Designing a minibinder against a bacterial conjugal transfer protein

The binder covers a surface of a bacterial conjugal transfer protein made of helices and adjoining loops. Lysines and glutamines lie there beside phenylalanine, isoleucine and leucine, mixing polar and hydrophobic chemistry. All structures and outcomes described here are computational predictions, and none comes from an assay.

Target sequence: MKKTVIAAAVLCMAAGANLPAKADEPCNMTLCMWGQVSGADKDGCQSQIKKFFKKQVKKKGSFLPDHTADARKDMLMQECPASMAPAQFINDIIKKFGRLKG

Starting binder, 91 residues: GSIVVKELRAKINGKEYKAELSIDEDGDVWFSIYDENGNIVFMQSLEKYDKDNPEEAKKITVTEDMKEDVRKNALIPEGESKEVEIEEVEQ

In silico complex, binder last:
Amino acid sequence: MKKTVIAAAVLCMAAGANLPAKADEPCNMTLCMWGQVSGADKDGCQSQIKKFFKKQVKKKGSFLPDHTADARKDMLMQECPASMAPAQFINDIIKKFGRLKG
Amino acid sequence: GSIVVKELRAKINGKEYKAELSIDEDGDVWFSIYDENGNIVFMQSLEKYDKDNPEEAKKITVTEDMKEDVRKNALIPEGESKEVEIEEVEQ
Repeated sequence: MKKTVIAAAVLCMAAGANLPAKADEPCNMTLCMWGQVSGADKDGCQSQIKKFFKKQVKKKGSFLPDHTADARKDMLMQECPASMAPAQFINDIIKKFGRLKG
Repeated sequence: GSIVVKELRAKINGKEYKAELSIDEDGDVWFSIYDENGNIVFMQSLEKYDKDNPEEAKKITVTEDMKEDVRKNALIPEGESKEVEIEEVEQ
């Protein structure tokens, strides 16, 4: 199967095919960030990718990488429940990108 | 959304990468470096600019702090990033 499901990714994208993305569309940021991990084509993802990197935790102006990774993970999990995409996608996204100062 | 303000070229450990400064729909300026497949090697937001007046963002030049951030944080497939050169692409 291609699960690629992408089919699930595609489903999410198809659900928004004629509508602009909204904050409560499921999995949009997660699937865009998974495209960065996997190298998949990802048209229309720049604003979601930038929103991911804008989520930062700082203390007195100092960037806190581990807290930032936790906050980014929580944001993706809230946006993309495990029933909608494999939880490993979020784990891999956070492993690669979660601590980057963006 | 995003508008490319300046095209750059980065060389990291002797390998060339495409890079750019861009302004997103919220007015944040991004310094980004991509590999040959378009995947992110480095991405950092800089200070915010008025999207309706992008000429101020065109004055941004690459600083030593930005190069140091690339050395620390670039996602290099093989080994650690150590040598970074960044130059503007001819206009």

Every substitution is in the binder. Each design is made from, and compared with, the best so far, called the working design. Initially this is the starting binder, which the model cannot place reliably on the target.

The first design has glutamate in place of Trp30 and threonine in place of Asn39, and it scores below the start. The substitutions lie in the third strand and a loop. Neither binder has a dependable position, so contacts cannot explain the decline.

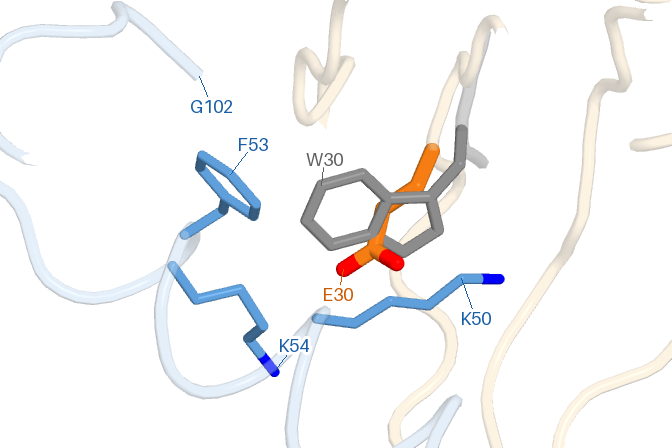
Glutamate in place of Trp30, with the old side chain gray, the new one orange, and target Lys50, Phe53, Lys54 and Gly102 blue. Only one of the repeated predictions is pictured each time, with dashes for its possible hydrogen bonds; the text goes by what most predictions agree on, which may be fewer bonds.

With glutamate in place of Ile40, the design underperforms in silico. A hydrophobic loop residue becomes charged, but the binder's placement stays uncertain, and so does the cause.

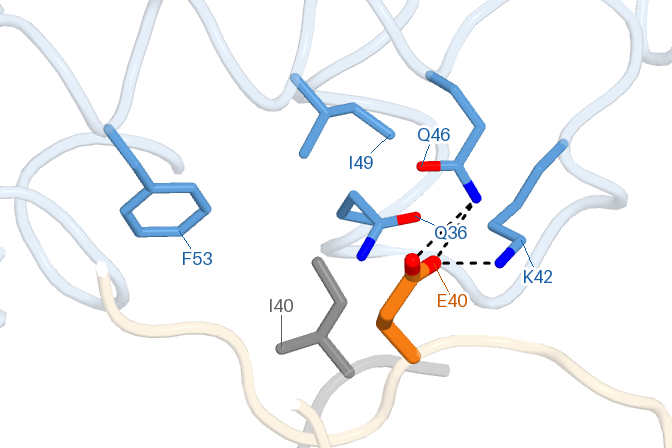
Glutamate in place of Ile40, with target Gln36, Ile49 and Phe53.

Lysine in place of Asp24 makes the design less likely to bind, by the model. There are no trustworthy contacts to compare, though a positive charge on the second strand may suit a lysine-rich surface poorly.

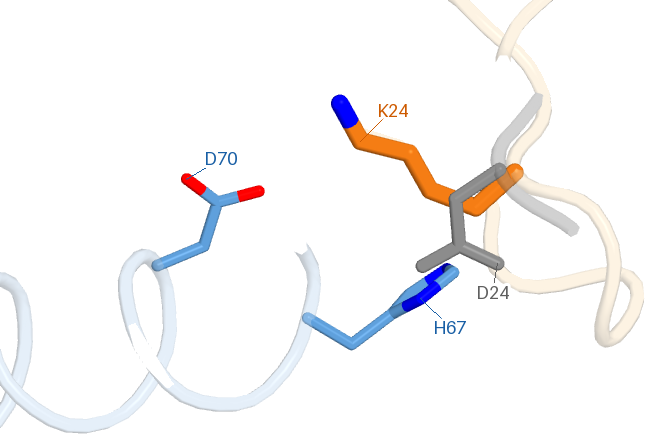
Lysine in place of Asp24, with the old binder overlaid on the new pose beside target His67 and Asp70.

Glutamate in place of Asp24 scores about level with the start. The model now positions the binder, with the longer acidic side chain lying against target Lys50 and forming a salt bridge, a pairing of opposite charges. This brings no clear overall gain, so the start remains the working design.

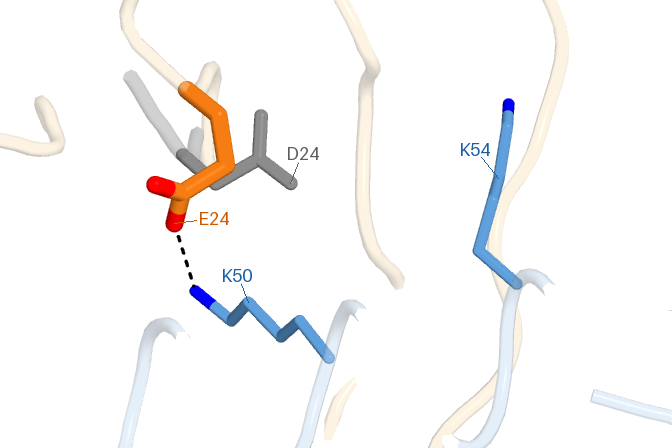
Glutamate in place of Asp24, with target Lys50 and Lys54.

The next design combines valine in place of Ser2, arginine in place of Glu25, leucine in place of Ile40 and tryptophan in place of Met43. It scores below the start. Its placement is unresolved, and the effects of the loop substitutions cannot be separated from that of the bulky ring on the fourth strand.

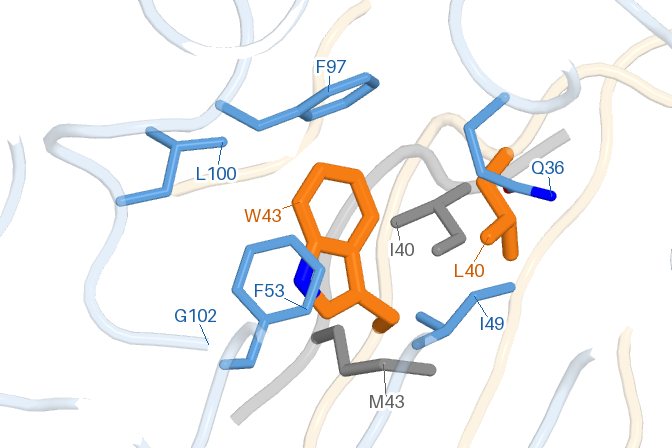
Tryptophan in place of Met43 and leucine in place of Ile40, with target Gln36, Ile49, Phe53 and Phe97.

With methionine in place of Ser45, the design outperforms the start in silico and becomes the working design. The binder now takes a defined position, with Met45 on the fourth strand resting against target Lys54. Lysine has a hydrocarbon stem beneath its charged tip, and the long, nonpolar methionine probably covers that stem better than a small serine can.

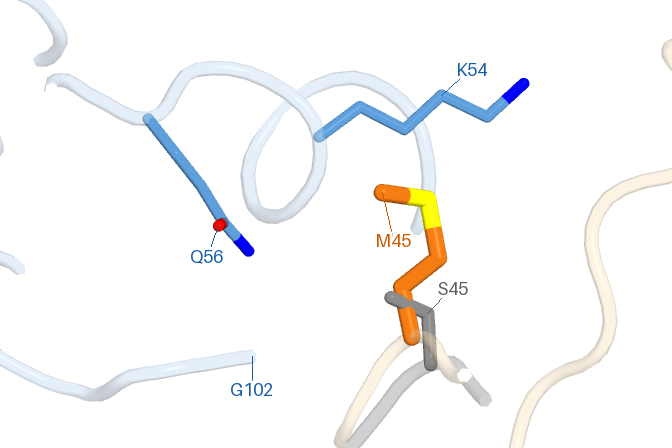
Methionine in place of Ser45, with target Lys54, Gln56 and Gly102.

Valine in place of Ile40 leaves the prediction essentially unchanged and is not kept. The side chain trades contact with target Gln36 and Ile49 for contact with target Phe53, while the backbone keeps its hydrogen bond to Gln36. The exchange appears to be an even one.

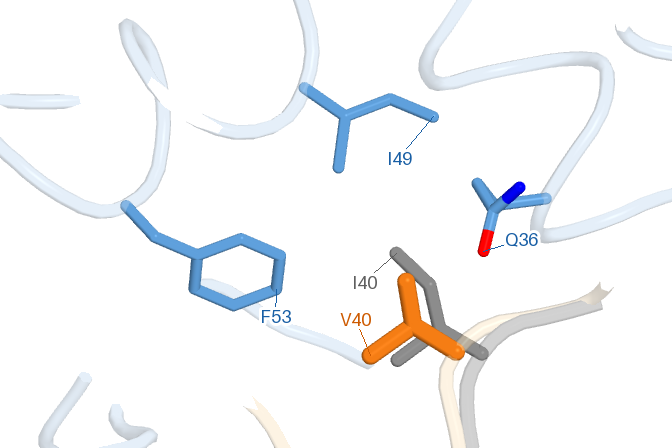
Valine in place of Ile40, with target Gln36, Ile49 and Phe53.

Asparagine in place of Asp28, phenylalanine in place of Tyr34, glutamine in place of Met45 and arginine in place of Leu75 together score below the working design. Previously, binder Asp28 formed a salt bridge with target Lys54, Met45 lay against that lysine, Tyr34 grazed target Gln46, and Leu75 nestled against target Lys96, Phe97 and Leu100. Now the placement is uncertain. Losing an acid or putting charge against a hydrophobic patch could each be responsible.

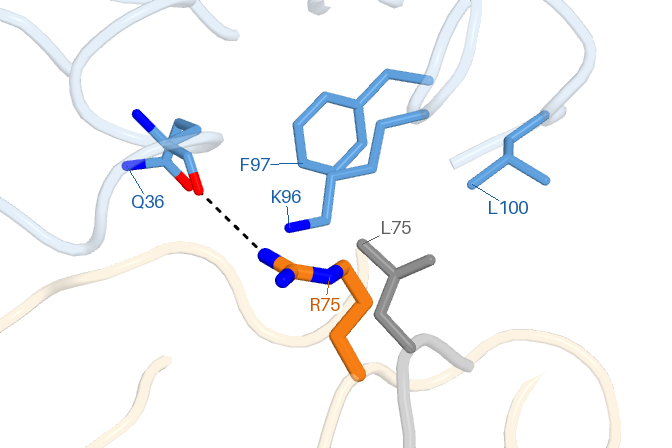
Arginine in place of Leu75, with target Lys96, Phe97 and Leu100.

Lysine in place of Ser22 makes the design far less likely to bind, by the model. The serine, on the second strand, makes a hydrogen bond to target Lys50, whereas the substituted binder has no reliable position. A long, positive side chain here probably both crowds and repels the target lysine.

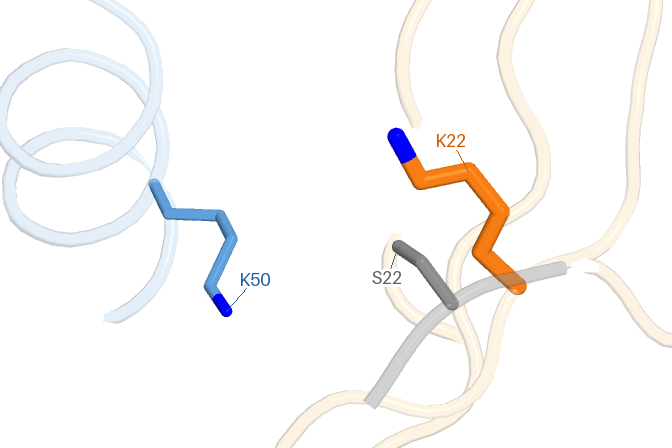
Lysine in place of Ser22, with target Lys50.

A design with tryptophan in place of Asp24 underperforms in silico. In the working design, the aspartate forms a salt bridge with target Lys54. A large neutral ring cannot supply that pairing, and the model loses confidence in the placement. Together with the earlier lysine and glutamate, this suggests a preference for an acid here.

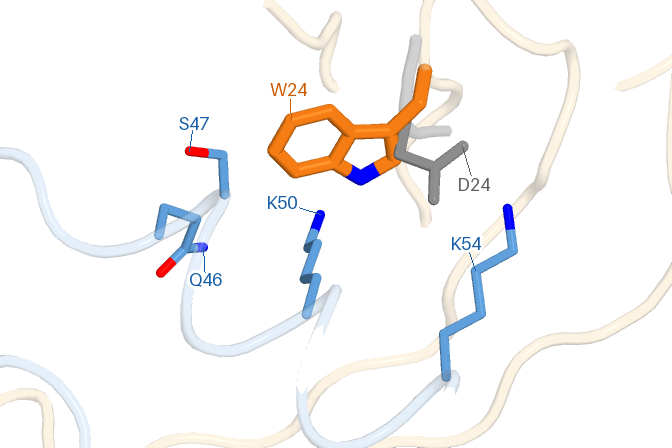
Tryptophan in place of Asp24, with target Gln46, Ser47, Lys50 and Lys54.

With tyrosine in place of Trp30, the modelled interface deteriorates. Tryptophan spreads across target Lys50, Phe53 and Lys54, while the tyrosine version cannot be positioned with confidence. Being aromatic seems insufficient, perhaps because spanning these side chains takes the broader double ring.

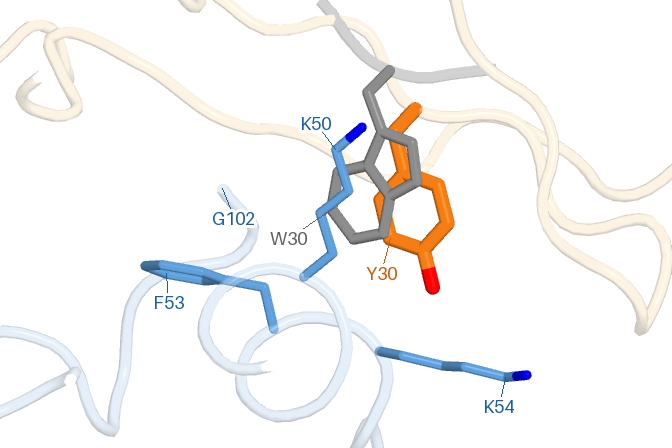
Tyrosine in place of Trp30, with target Lys50, Phe53 and Lys54.

Leucine in place of Ala74 makes no appreciable difference in silico. Neither side chain touches the target consistently from this loop, so the added hydrophobic surface apparently goes unused. Alanine stays.

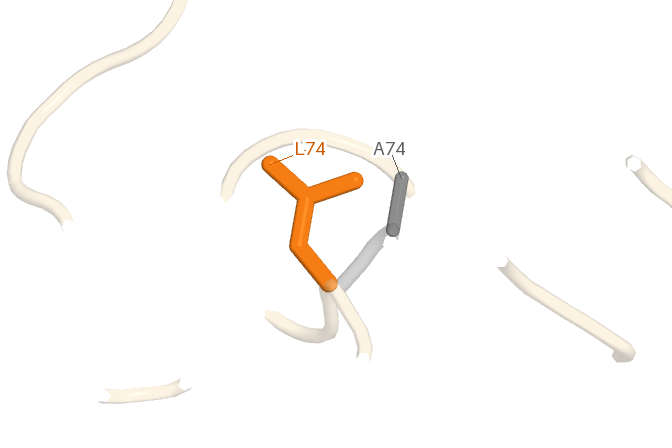
Leucine in place of Ala74, with no target residue close enough to draw.

Arginine in place of Asn39 scores above the working design and is carried forward alongside Met45. Both the old and new loop residues sit against target Gly39, so the contacts do not explain the gain. Attraction to nearby target Asp41 is conceivable, but no salt bridge is seen.

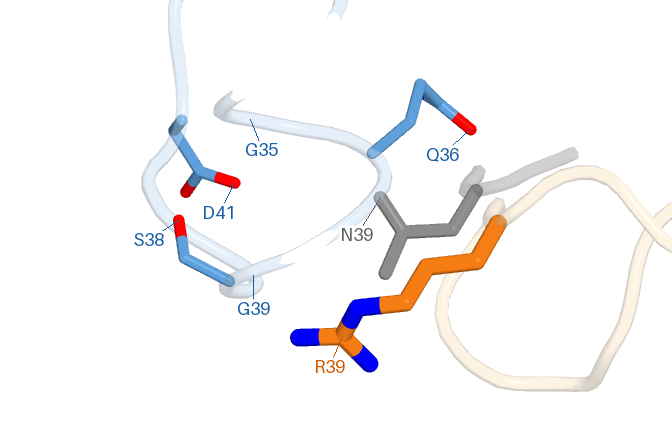
Arginine in place of Asn39, with target Gln36, Gly39 and Asp41.

With glutamate in place of Asp69, the design is about as likely to bind as before, by the model. The longer acid on the second helix just reaches target Lys101, where aspartate made no lasting contact. Binder Met43 also shifts from target Ile49 to Lys50. The substitution is not retained.

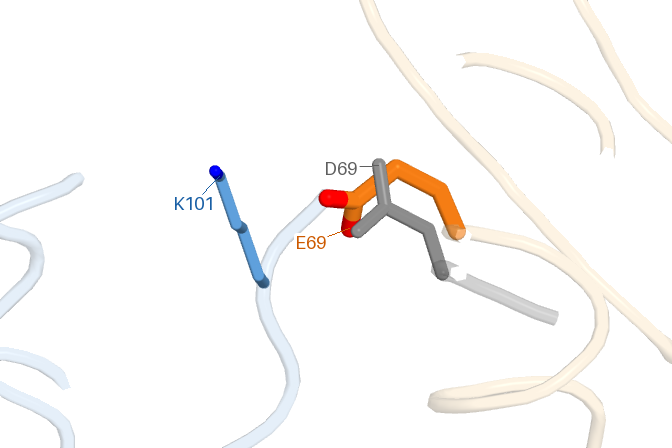
Glutamate in place of Asp69, with target Lys101.

Another design brings leucine in place of Ile23, valine in place of Ile40, aspartate in place of Glu56 and glutamate in place of Asp69. The modelled interface improves, and all four enter the working design. Binder Glu69 now forms a salt bridge with target Lys101, Leu23 brushes target Lys50, and position 56 still has no stable contact. Binder Val40 keeps the backbone hydrogen bond to target Gln36 and the contact with target Phe53, while binder Arg39 takes over the packing against Gln36. Binder Met43 loses touch with target Ile49. The salt bridge may help, but Val40 and Glu69 were each neutral alone, so credit belongs to the combination.

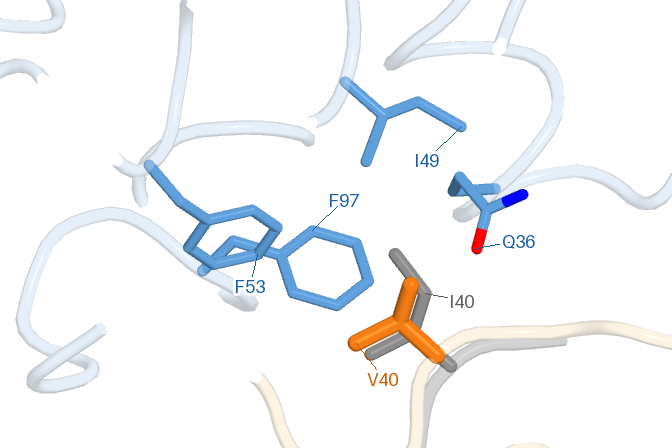
Valine in place of Ile40, with target Gln36, Ile49, Phe53 and Phe97.

Tyrosine in place of Trp30, leucine in place of Gly38, isoleucine in place of Val40 and lysine in place of Met45 score far below the working design. The binder loses its defined position, including Gly38's light touch on target Gln36. Tyr30 has already underperformed alone, and Lys45 would put positive charge beside target Lys54. Both are plausible contributors, though their shares are unknown.

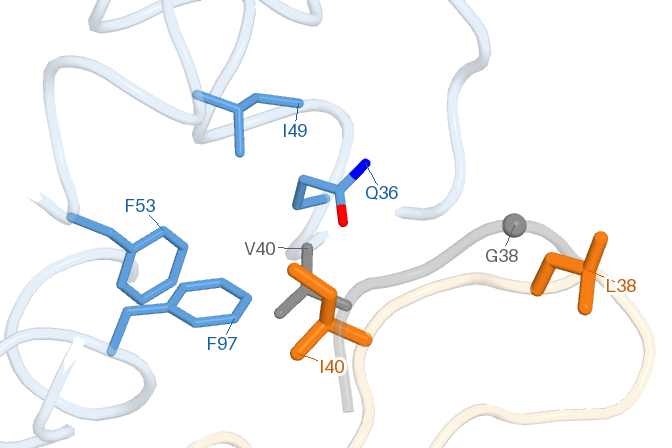
Isoleucine in place of Val40 and leucine in place of Gly38, with target Gln36, Ile49, Phe53 and Phe97.

With leucine in place of Phe31 and proline in place of Ser81, the design is more likely to bind, by the model, and both are kept. Neither position contacts the target steadily before or after, but binder Gln44 gains contact with target Lys101. The effect may be indirect, through altered packing around the third strand or a stiffer loop at the proline.

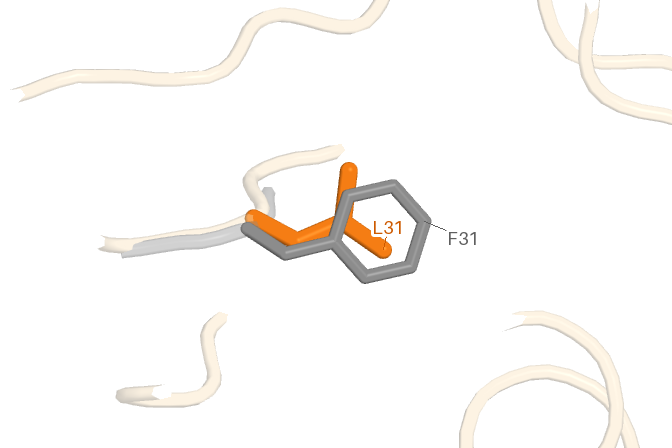
Leucine in place of Phe31, with no target residue close enough to draw.

Arginine in place of Ser2, together with serine in place of Pro81, underperforms by a wide margin in silico. Binder Ser2 makes a hydrogen bond to target Lys50, whereas arginine leans on target Gln46 and brings its positive charge close to that lysine. Binder Met43 regains contact with target Ile49. Repulsion is a likely cause of the decline, although losing the proline may also matter.

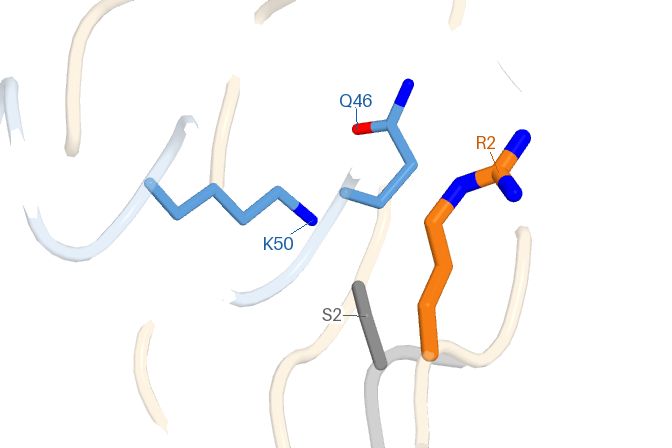
Arginine in place of Ser2, with target Gln46 and Lys50.

A design with leucine in place of Glu20, serine in place of Arg39, phenylalanine in place of Met43 and aspartate in place of Asn73 scores far below the working design. Beforehand, binder Arg39 lay against target Gly39 and Met43 against target Phe53, while Glu20 skimmed target Gln46 and Asn73 skimmed target Leu100 and Lys101. Afterwards no dependable arrangement emerges, and no single substitution can be blamed.

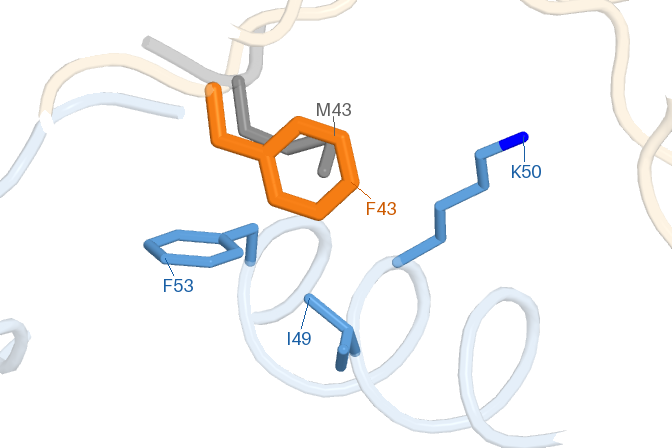
Phenylalanine in place of Met43, with target Ile49, Lys50 and Phe53.

The best design overall carries Leu23, Leu31, Arg39, Val40, Met45, Asp56, Glu69 and Pro81. It scores far above the start, and its interface is predicted with confidence.

Final sequence: GSIVVKELRAKINGKEYKAELSLDEDGDVWLSIYDENGRVVFMQMLEKYDKDNPEDAKKITVTEDMKEEVRKNALIPEGEPKEVEIEEVEQ

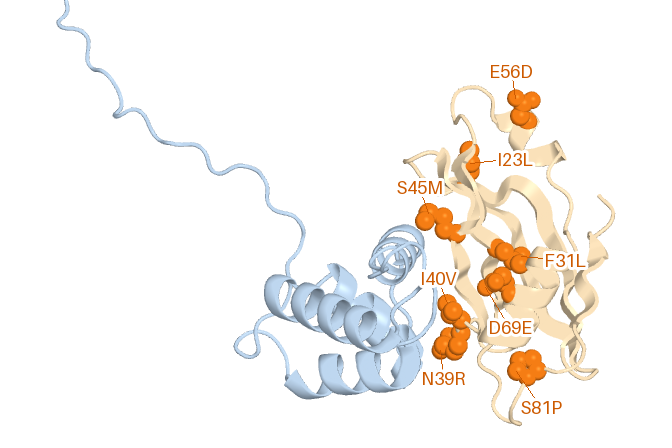
The whole final complex, with the target pale blue, the binder pale orange and side chains that differ from the start as orange spheres.

The predictions favor a binder that meets the target's lysines with acids and small polar groups. Binder Asp24, Asp26 and Asp28 pair with target Lys54, Glu69 pairs with target Lys101, and Ser2 and Ser22 make hydrogen bonds to target Lys50. Alongside these, they favor hydrophobic cover: a broad tryptophan at binder position 30 across target Lys50, Phe53 and Lys54, methionines at 43 and 45 against target Phe53 and Lys54 respectively, and leucine at 75 against target Lys96, Phe97 and Leu100.

Around this center, the model favors arginine at binder position 39 and accepts valine or isoleucine at 40, whose backbone bonds to target Gln36. Binder Tyr34 makes a hydrogen bond to target Gln46, and binder Gln44 rests against target Lys101 and Gly102. Several of these positions were never varied alone, so their roles are inferred from the modelled contacts.

The predictions argue against positive charge on the binder near target Lys50 or Lys54, against giving up the acid at position 24, and against a smaller ring at position 30.